Designing a minibinder for a pyridoxamine 5'-phosphate oxidase N-terminal domain protein

The target is a pyridoxamine 5'-phosphate oxidase N-terminal domain-containing protein from unclassified Chloroflexota.

Target sequence: MPDLTPVLALLAETRSLSLATLDPDGRPRATPLFFAFDDQACLFFLSERETQHCRNLSRDSSAAASLYPEVADWHEIRGLQIRGFASVVPASEREPALALYTTRFPFAGELGGIVSLSEIYCLHPTWVRLIDNRQGFGYKREWNLP

Starting binder sequence: MTDAELKAKARETIKAILEKLDEDPEKKNSPIGKELVKAAEDAKEKLESGAESPKHVNGRLEMLSMFVNDYMNG

The predicted pose of the binder on its target:
């Protein structure tokens, strides 16, 4: 099992990501989303299924994500680049996934009507790149995941 | 931020949410659009009555704003 500790640490420091999906004409679409995550670096988000990024994923689950913590100094720039596949979490797994999301964002639990009308999606990473200037300018580390 | 500043921020956010929903009546009147309106109006009621603190209301509005942006702009 790969050691994802530095990836998980960065995920814990950020609340939103930019999700890349493919529009019907093949052009990229970027969507900002609040996300939760598990210990395998799978990323979970809530969205209504008729939004464009969700329609994109139902046609082609190929996705990417980018996220960075806010920093004051370029020497502290860190971030993740992620490629993978995103799809609706199966019904049997919805409640555990939703629990991860509401634990991270307790106020989402107070929006029950919106949550019940939304799907929870999981981005399964197949490739991750960490950028971390704290370890030297341009330092990077990459993971290929099953 | 003071309670007064947090109340003003919450009022501004609620107004922005409702104005955004008004931009597309078809989406506003959908099942999820109605829930978004209901959540915004409930936040307004709780803020103005004092039933919830301004800090708590702003926390809910942060999440609501994301759902509104996702739905209305997607």
């Amino acid at each position: 099992m790969p050691d994802l500790t530095p990836v998980l640490a960065l995920l814990a420091e950020t609340r939103s990501l930019s999700l890349a999906t493919l529009d019907p004409d093949g052009r990229p679409r970027a969507t900002p989303l609040f996300f939760a995550f598990d210990d395998q670096a799978c990323l979970f988000f809530l969205s209504e299924r008729e939004t464009q990024h969700c329609r994109n994923l139902s046609r082609d689950s190929s996705a990417a994500a980018s996220l960075y913590p806010e920093v004051a100094d370029w020497h502290e720039i860190r971030g993740l680049q992620i490629r993978g596949f995103a799809s609706v979490v199966p019904a049997s797994e919805r409640e555990p996934a939703l629990a991860l999301y509401t634990t991270r964002f307790p106020f989402a639990g107070e929006l029950g009507g919106i949550v019940s009308l939304s799907e929870i999606y999981c981005l399964h990473p197949t490739w991750v790149r960490l950028i971390d200037n704290r370890q030297g300018f341009g330092y990077k580390r990459e993971w290929n995941l099953p | 931020m003071t309670d007064a500043e947090l109340k003003a921020k919450a009022r501004e956010t609620i107004k922005a949410i409702l104005e955004k929903l008004d931009e597309d009546p078809e989406k506003k009147n959908s099942p999820i659009g109605k829930e978004l309106v209901k959540a915004a109006e409930d936040a307004k009621e709780k803020l103005e009555s004092g039933a919830e603190s301004p800090k708590h209301v702003n926390g809910r509005l942060e999440m609501l704003s994301m759902f509104v942006n996702d739905y209305m702009n997607g």

All structures and binding effects described here come from computational prediction, not from laboratory experiments.

1. How does the binder mutant M66I/D70F, in helix 4, compare with the starting design, the first reference? It ranks far lower. M66 originally rests against target P32, L33 and F34, while D70 grazes the surface around target S47. The mutant cannot be placed reliably on the target, so neither mutation can be singled out.

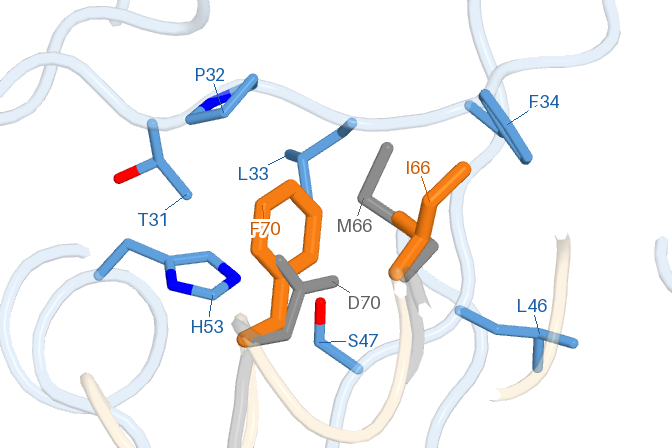
M66I/D70F laid onto the reference pose near target P32, L33, F34 and S47, with old side chains gray, new ones orange and target residues blue. Only one of the repeated predictions is pictured each time, with dashes for its possible hydrogen bonds; the text counts only contacts that most of the models share.

2. What follows from E35D/R60Y, in helices 3 and 4? The modelled interface deteriorates. The shorter D35 shifts from target G113 to I114. Y60 keeps the arginine's contacts with target F107 and E110 and adds L111, but gives up the salt bridge to E110. Either change could be costly.

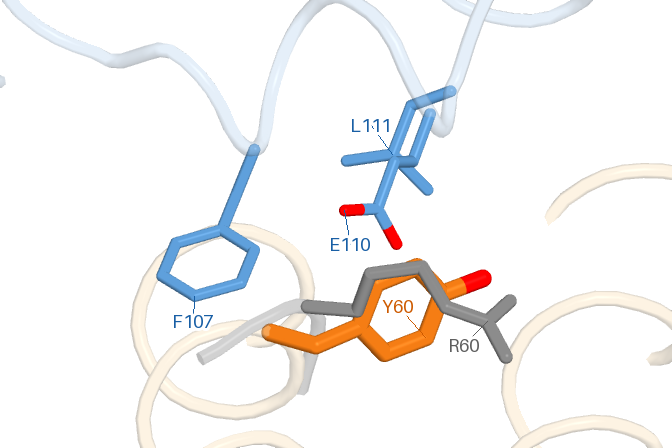
R60Y beside target F107, E110 and L111.

3. What does Y71F, late in helix 4, do? Predicted binding is reduced. Y71 lies against target E48, whereas F71 only brushes T51, and binder M63 loses target F107. Since only a hydroxyl is removed, that group may help position the ring.

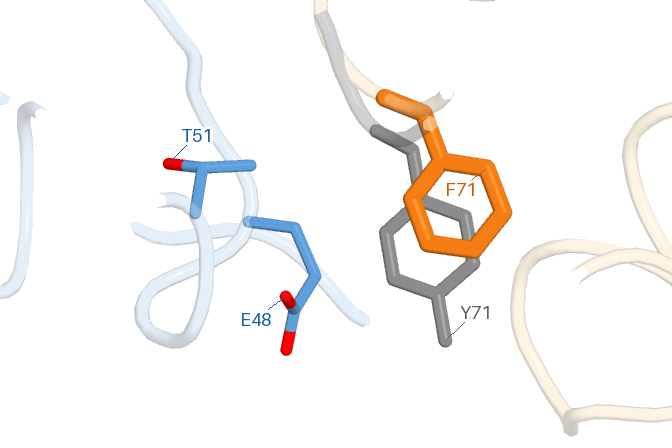
Y71F near target E48 and T51.

4. How does I32L/E35R fare in helix 3? It underperforms in silico. L32 keeps target E48 and L117 and adds I114, while R35 meets G113 as the glutamate did. The backbone hydrogen bond from binder G74 to target Q52 disappears. That loss or the charge reversal may outweigh the added packing.

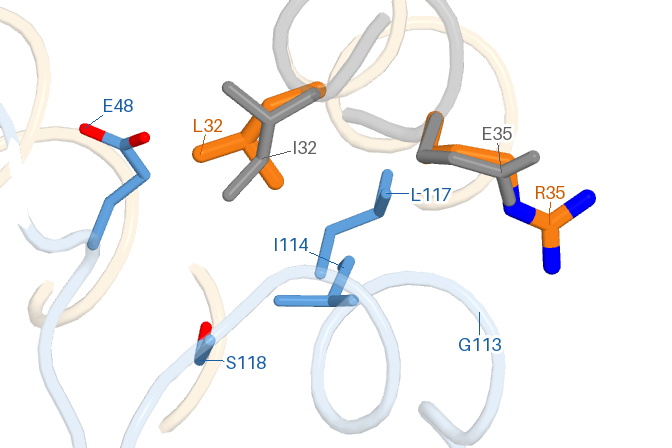
I32L/E35R with target E48, G113, I114 and L117.

5. Where does L36I/G59A, in helices 3 and 4, rank? It ranks below the reference. I36 retains the leucine's contact with target I114, and A59 leans on F107, which glycine hardly reached. Binder M63 and L64 gain contacts, but F67 loses target L111, hinting at less favorable packing around that ring.

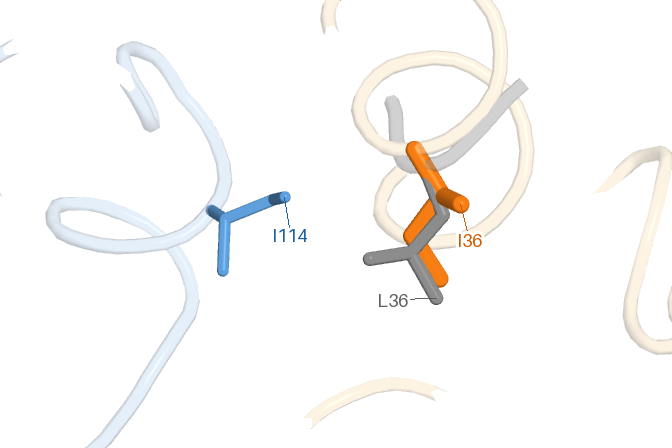
L36I beside target I114.

6. What is the effect of L64Q/Y71W in helix 4? Predicted binding is reduced. W71 still lies against target E48, and Q64 sits closer against L111 than the leucine did, while binder M63 loses target F107. A polar amide may suit its hydrophobic neighbor poorly, though the larger ring could also be responsible.

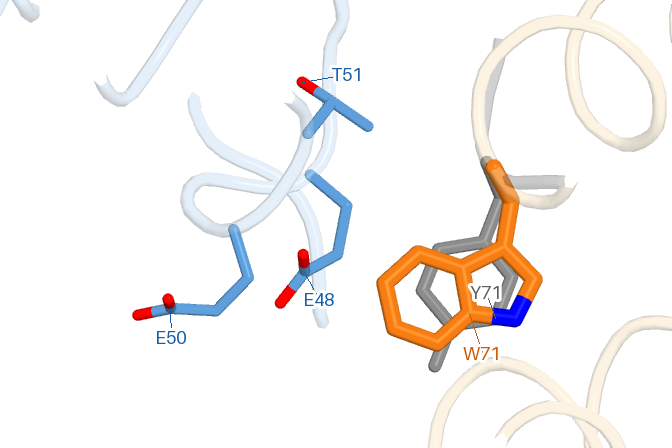
Y71W near target E48, E50 and T51.

7. What happens with A39M/G59I, in helices 3 and 4? The mutant ranks far lower. In the reference, A39 lies just within reach of target L111 and I114, and G59 of F107. The mutant's placement is too uncertain to read contacts from, but larger side chains may crowd these spaces.

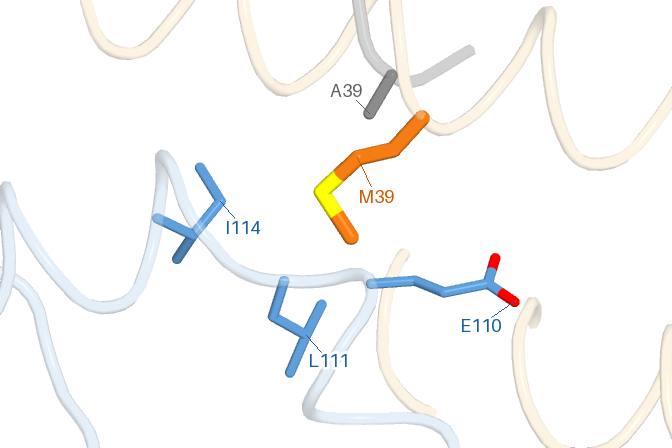
A39M near target E110, L111 and I114.

8. How does G59Q/L64R perform in helix 4? It underperforms badly in silico, with no dependable bound structure. Both mutations put long polar side chains near hydrophobic target residues: F107 for position 59, and L111 and I114 for position 64. Every mutant that enlarges G59 ranks lower, which suggests limited room, although each carries a second mutation.

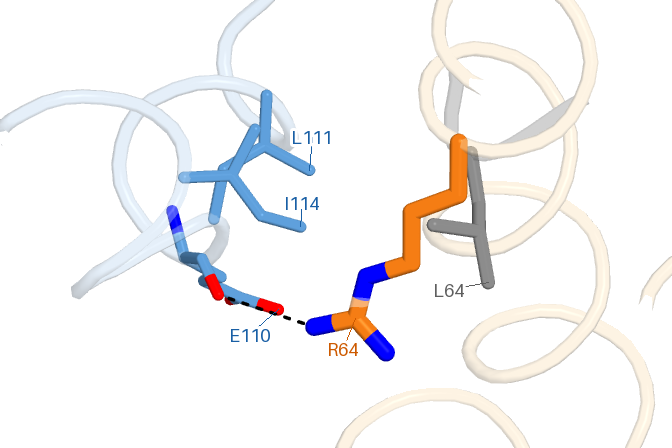
L64R near target E110, L111 and I114.

9. What does P31V, early in helix 3, bring? The modelled interface improves. Proline only skims target L117, whereas valine settles against it. Binder R60 and M63 also gain target L111, and M63 adds A108, although G74 loses its bond to target Q52. Closer hydrophobic packing probably explains the gain. This mutant becomes the reference.

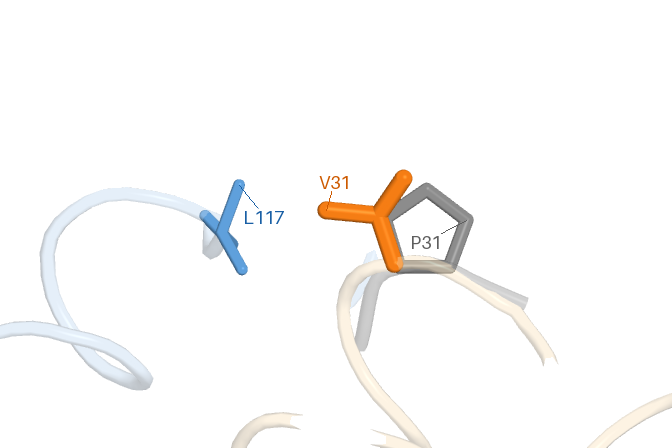
P31V beside target L117.

10. What comes of L36A in helix 3? Predicted binding is greatly reduced. Alanine scarcely reaches target I114, which leucine covered. Binder F67 also loses target L46 and L111, and R60 loses L111. L36 therefore seems to support the surrounding hydrophobic cluster as well as making its own contact.

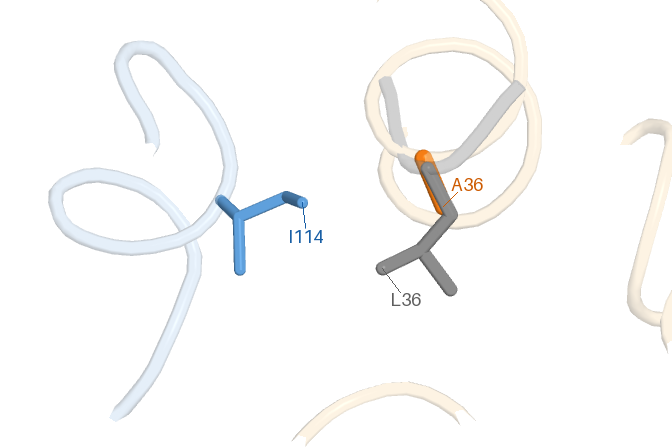
L36A beside target I114.

11. How does I32L/R60Y, in helices 3 and 4, compare? It outperforms the reference in silico and replaces it. L32 adds target I114 to E48 and L117. Y60 trades the salt bridge for packing against target E110 while keeping F107 and L111, and binder L64 gains L111. Both mutations appeared earlier in lower-ranking mutants that also altered E35 and lacked V31, so their value may depend on those neighbors.

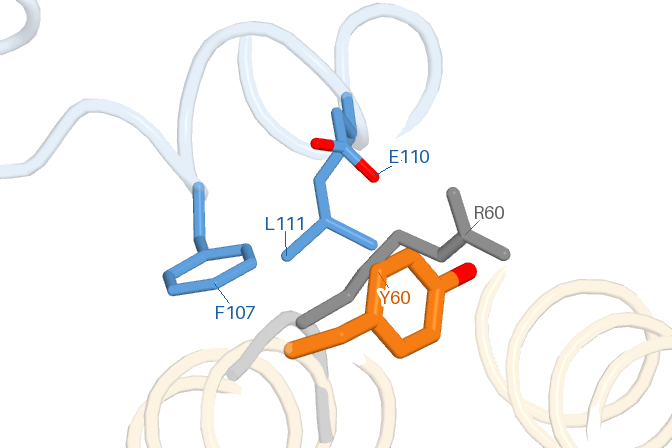
R60Y with target F107, E110 and L111.

12. What results from K9Q/L32Y, in helices 1 and 3? Predicted binding is improved, and both mutations enter the reference. Y32 keeps the leucine's contacts with target E48, I114 and L117 and adds a hydrogen bond to S118, though binder D70 loses one to the target E48 backbone. Neither K9 nor Q9 touches the target consistently. That makes tyrosine the likelier contributor, but the mutations are not tested separately.

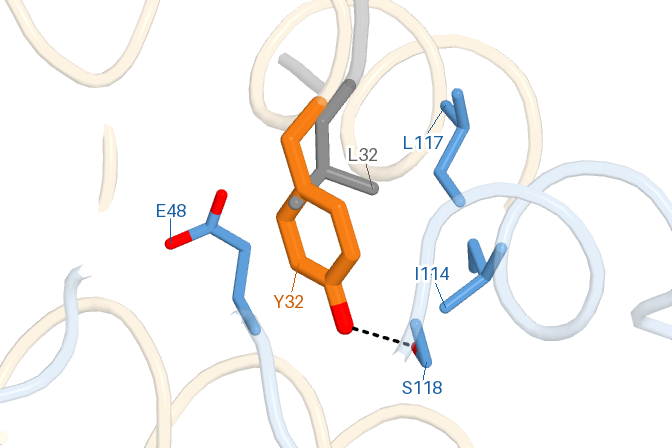
L32Y among target E48, I114, L117 and S118.

13. How does Y71R fare in helix 4? It ranks lower. Arginine forms a salt bridge with target E48 in place of the tyrosine's packing. The complementary charge apparently does not make up for the ring.

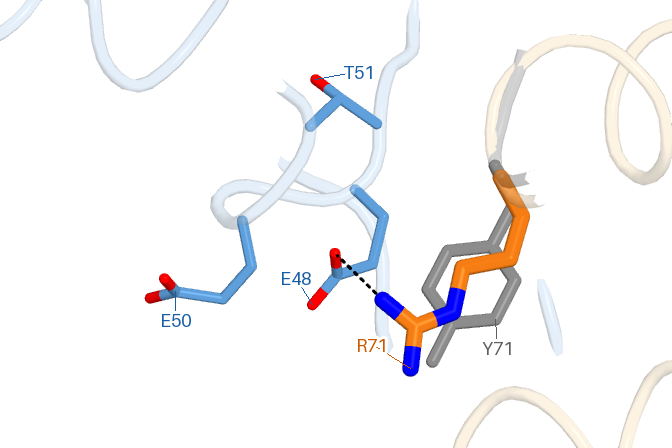
Y71R near target E48, E50 and T51.

14. What does E62I/M63Q do in helix 4? The modelled interface deteriorates. I62 touches target F34 but forfeits the salt bridge to R15. Q63 keeps target F34, F107, A108 and L111, loses F105, and hydrogen-bonds to Y101 instead of packing against it. Binder G74 regains its bond to target Q52. The lost charge pair, an amide in a largely nonpolar pocket, or both may explain the decline.

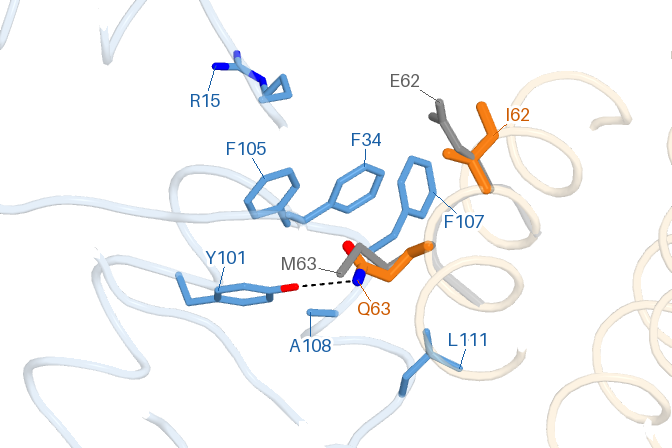
E62I/M63Q with target R15, F34, Y101, F105 and F107.

15. Where does F67V/D70F, also in helix 4, rank? It falls far below the reference. F67 spans target L46, L111 and I114, while valine only grazes the latter two. F70 rests on target P32 and L33 but cannot make the aspartate's hydrogen bonds to S47 and H53. Both D70F mutants rank far lower, suggesting a preference for polarity here, though the loss of the F67 ring may matter as much.

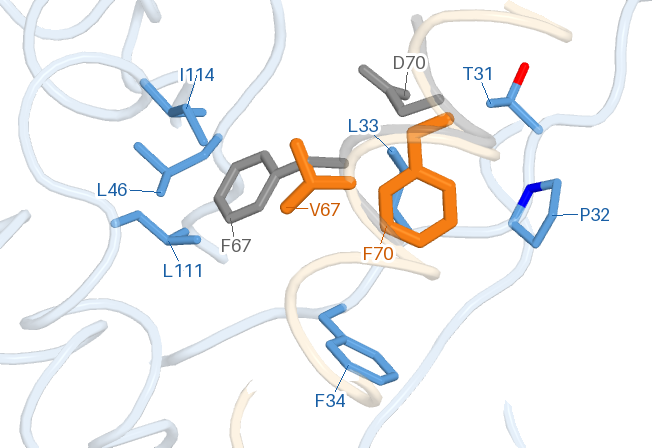
F67V/D70F near target P32, L33, L46, L111 and I114.

16. What is the effect of D70Q in helix 4? Predicted binding is essentially unchanged, and the reference keeps D70. Glutamine retains a hydrogen bond to target S47, loses the one to H53, and gains another to the L46 backbone, along with packing against L33 and S47. Hydrogen bonding seems to matter more here than negative charge.

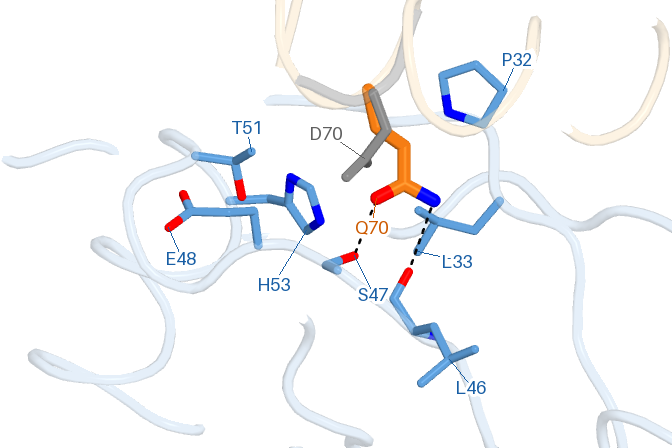
D70Q with target L33, L46, S47 and H53.

17. What follows from Y71E in helix 4? The mutant underperforms in silico. Packing against target E48 gives way to a nearby negative charge, which probably repels it. Since phenylalanine and arginine also rank lower, the position seems to favor tyrosine's combination of ring and hydroxyl.

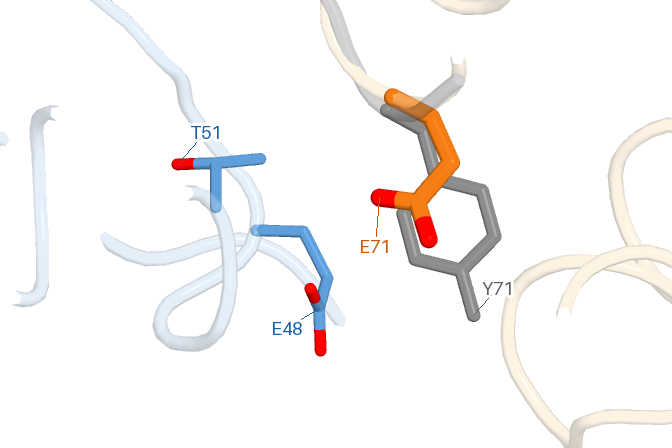
Y71E near target E48 and T51.

The best design overall is mutant 12, which carries K9Q/P31V/I32Y/R60Y relative to the start. It ranks far higher than the starting design, and its interface is predicted with confidence.

Final binder sequence: MTDAELKAQARETIKAILEKLDEDPEKKNSVYGKELVKAAEDAKEKLESGAESPKHVNGYLEMLSMFVNDYMNG

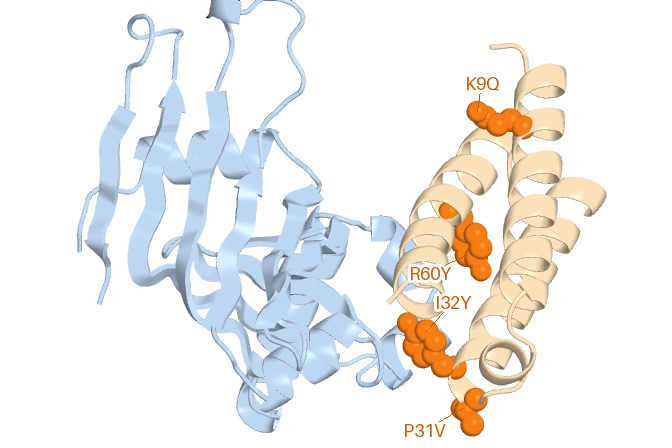
The final complex, with the target pale blue, the binder pale orange and side chains that differ from the start as orange spheres.

For this target, the predictions favor a hydrophobic center supplied by binder helices 3 and 4. M63 occupies the pocket lined by target F34, Y101, F105, F107, A108 and L111, and M66 covers target L33 and F34. F67 spans target L46, L111 and I114, supported by a full-sized leucine at position 36. Valine at position 31 suits target L117.

Around that center, the predictions favor side chains that combine packing with polarity: Y32 reaching target S118, Y60 lying over F107, E110 and L111, and Y71 against E48. The best design also keeps E35 beside target G113 and L117, the hydrogen bond from H56 to target E110, and the salt bridge from E62 to target R15. Position 70 accepts aspartate or glutamine for bonding to target S47.

The clearest predicted liabilities are shortening L36 to alanine and replacing Y71, even with a residue that forms a salt bridge. On the weaker evidence of paired mutations, the predictions also disfavor changing E35, enlarging A39 or G59, making M63 or L64 polar, shrinking F67, and placing a hydrophobic side chain at position 62 or 70.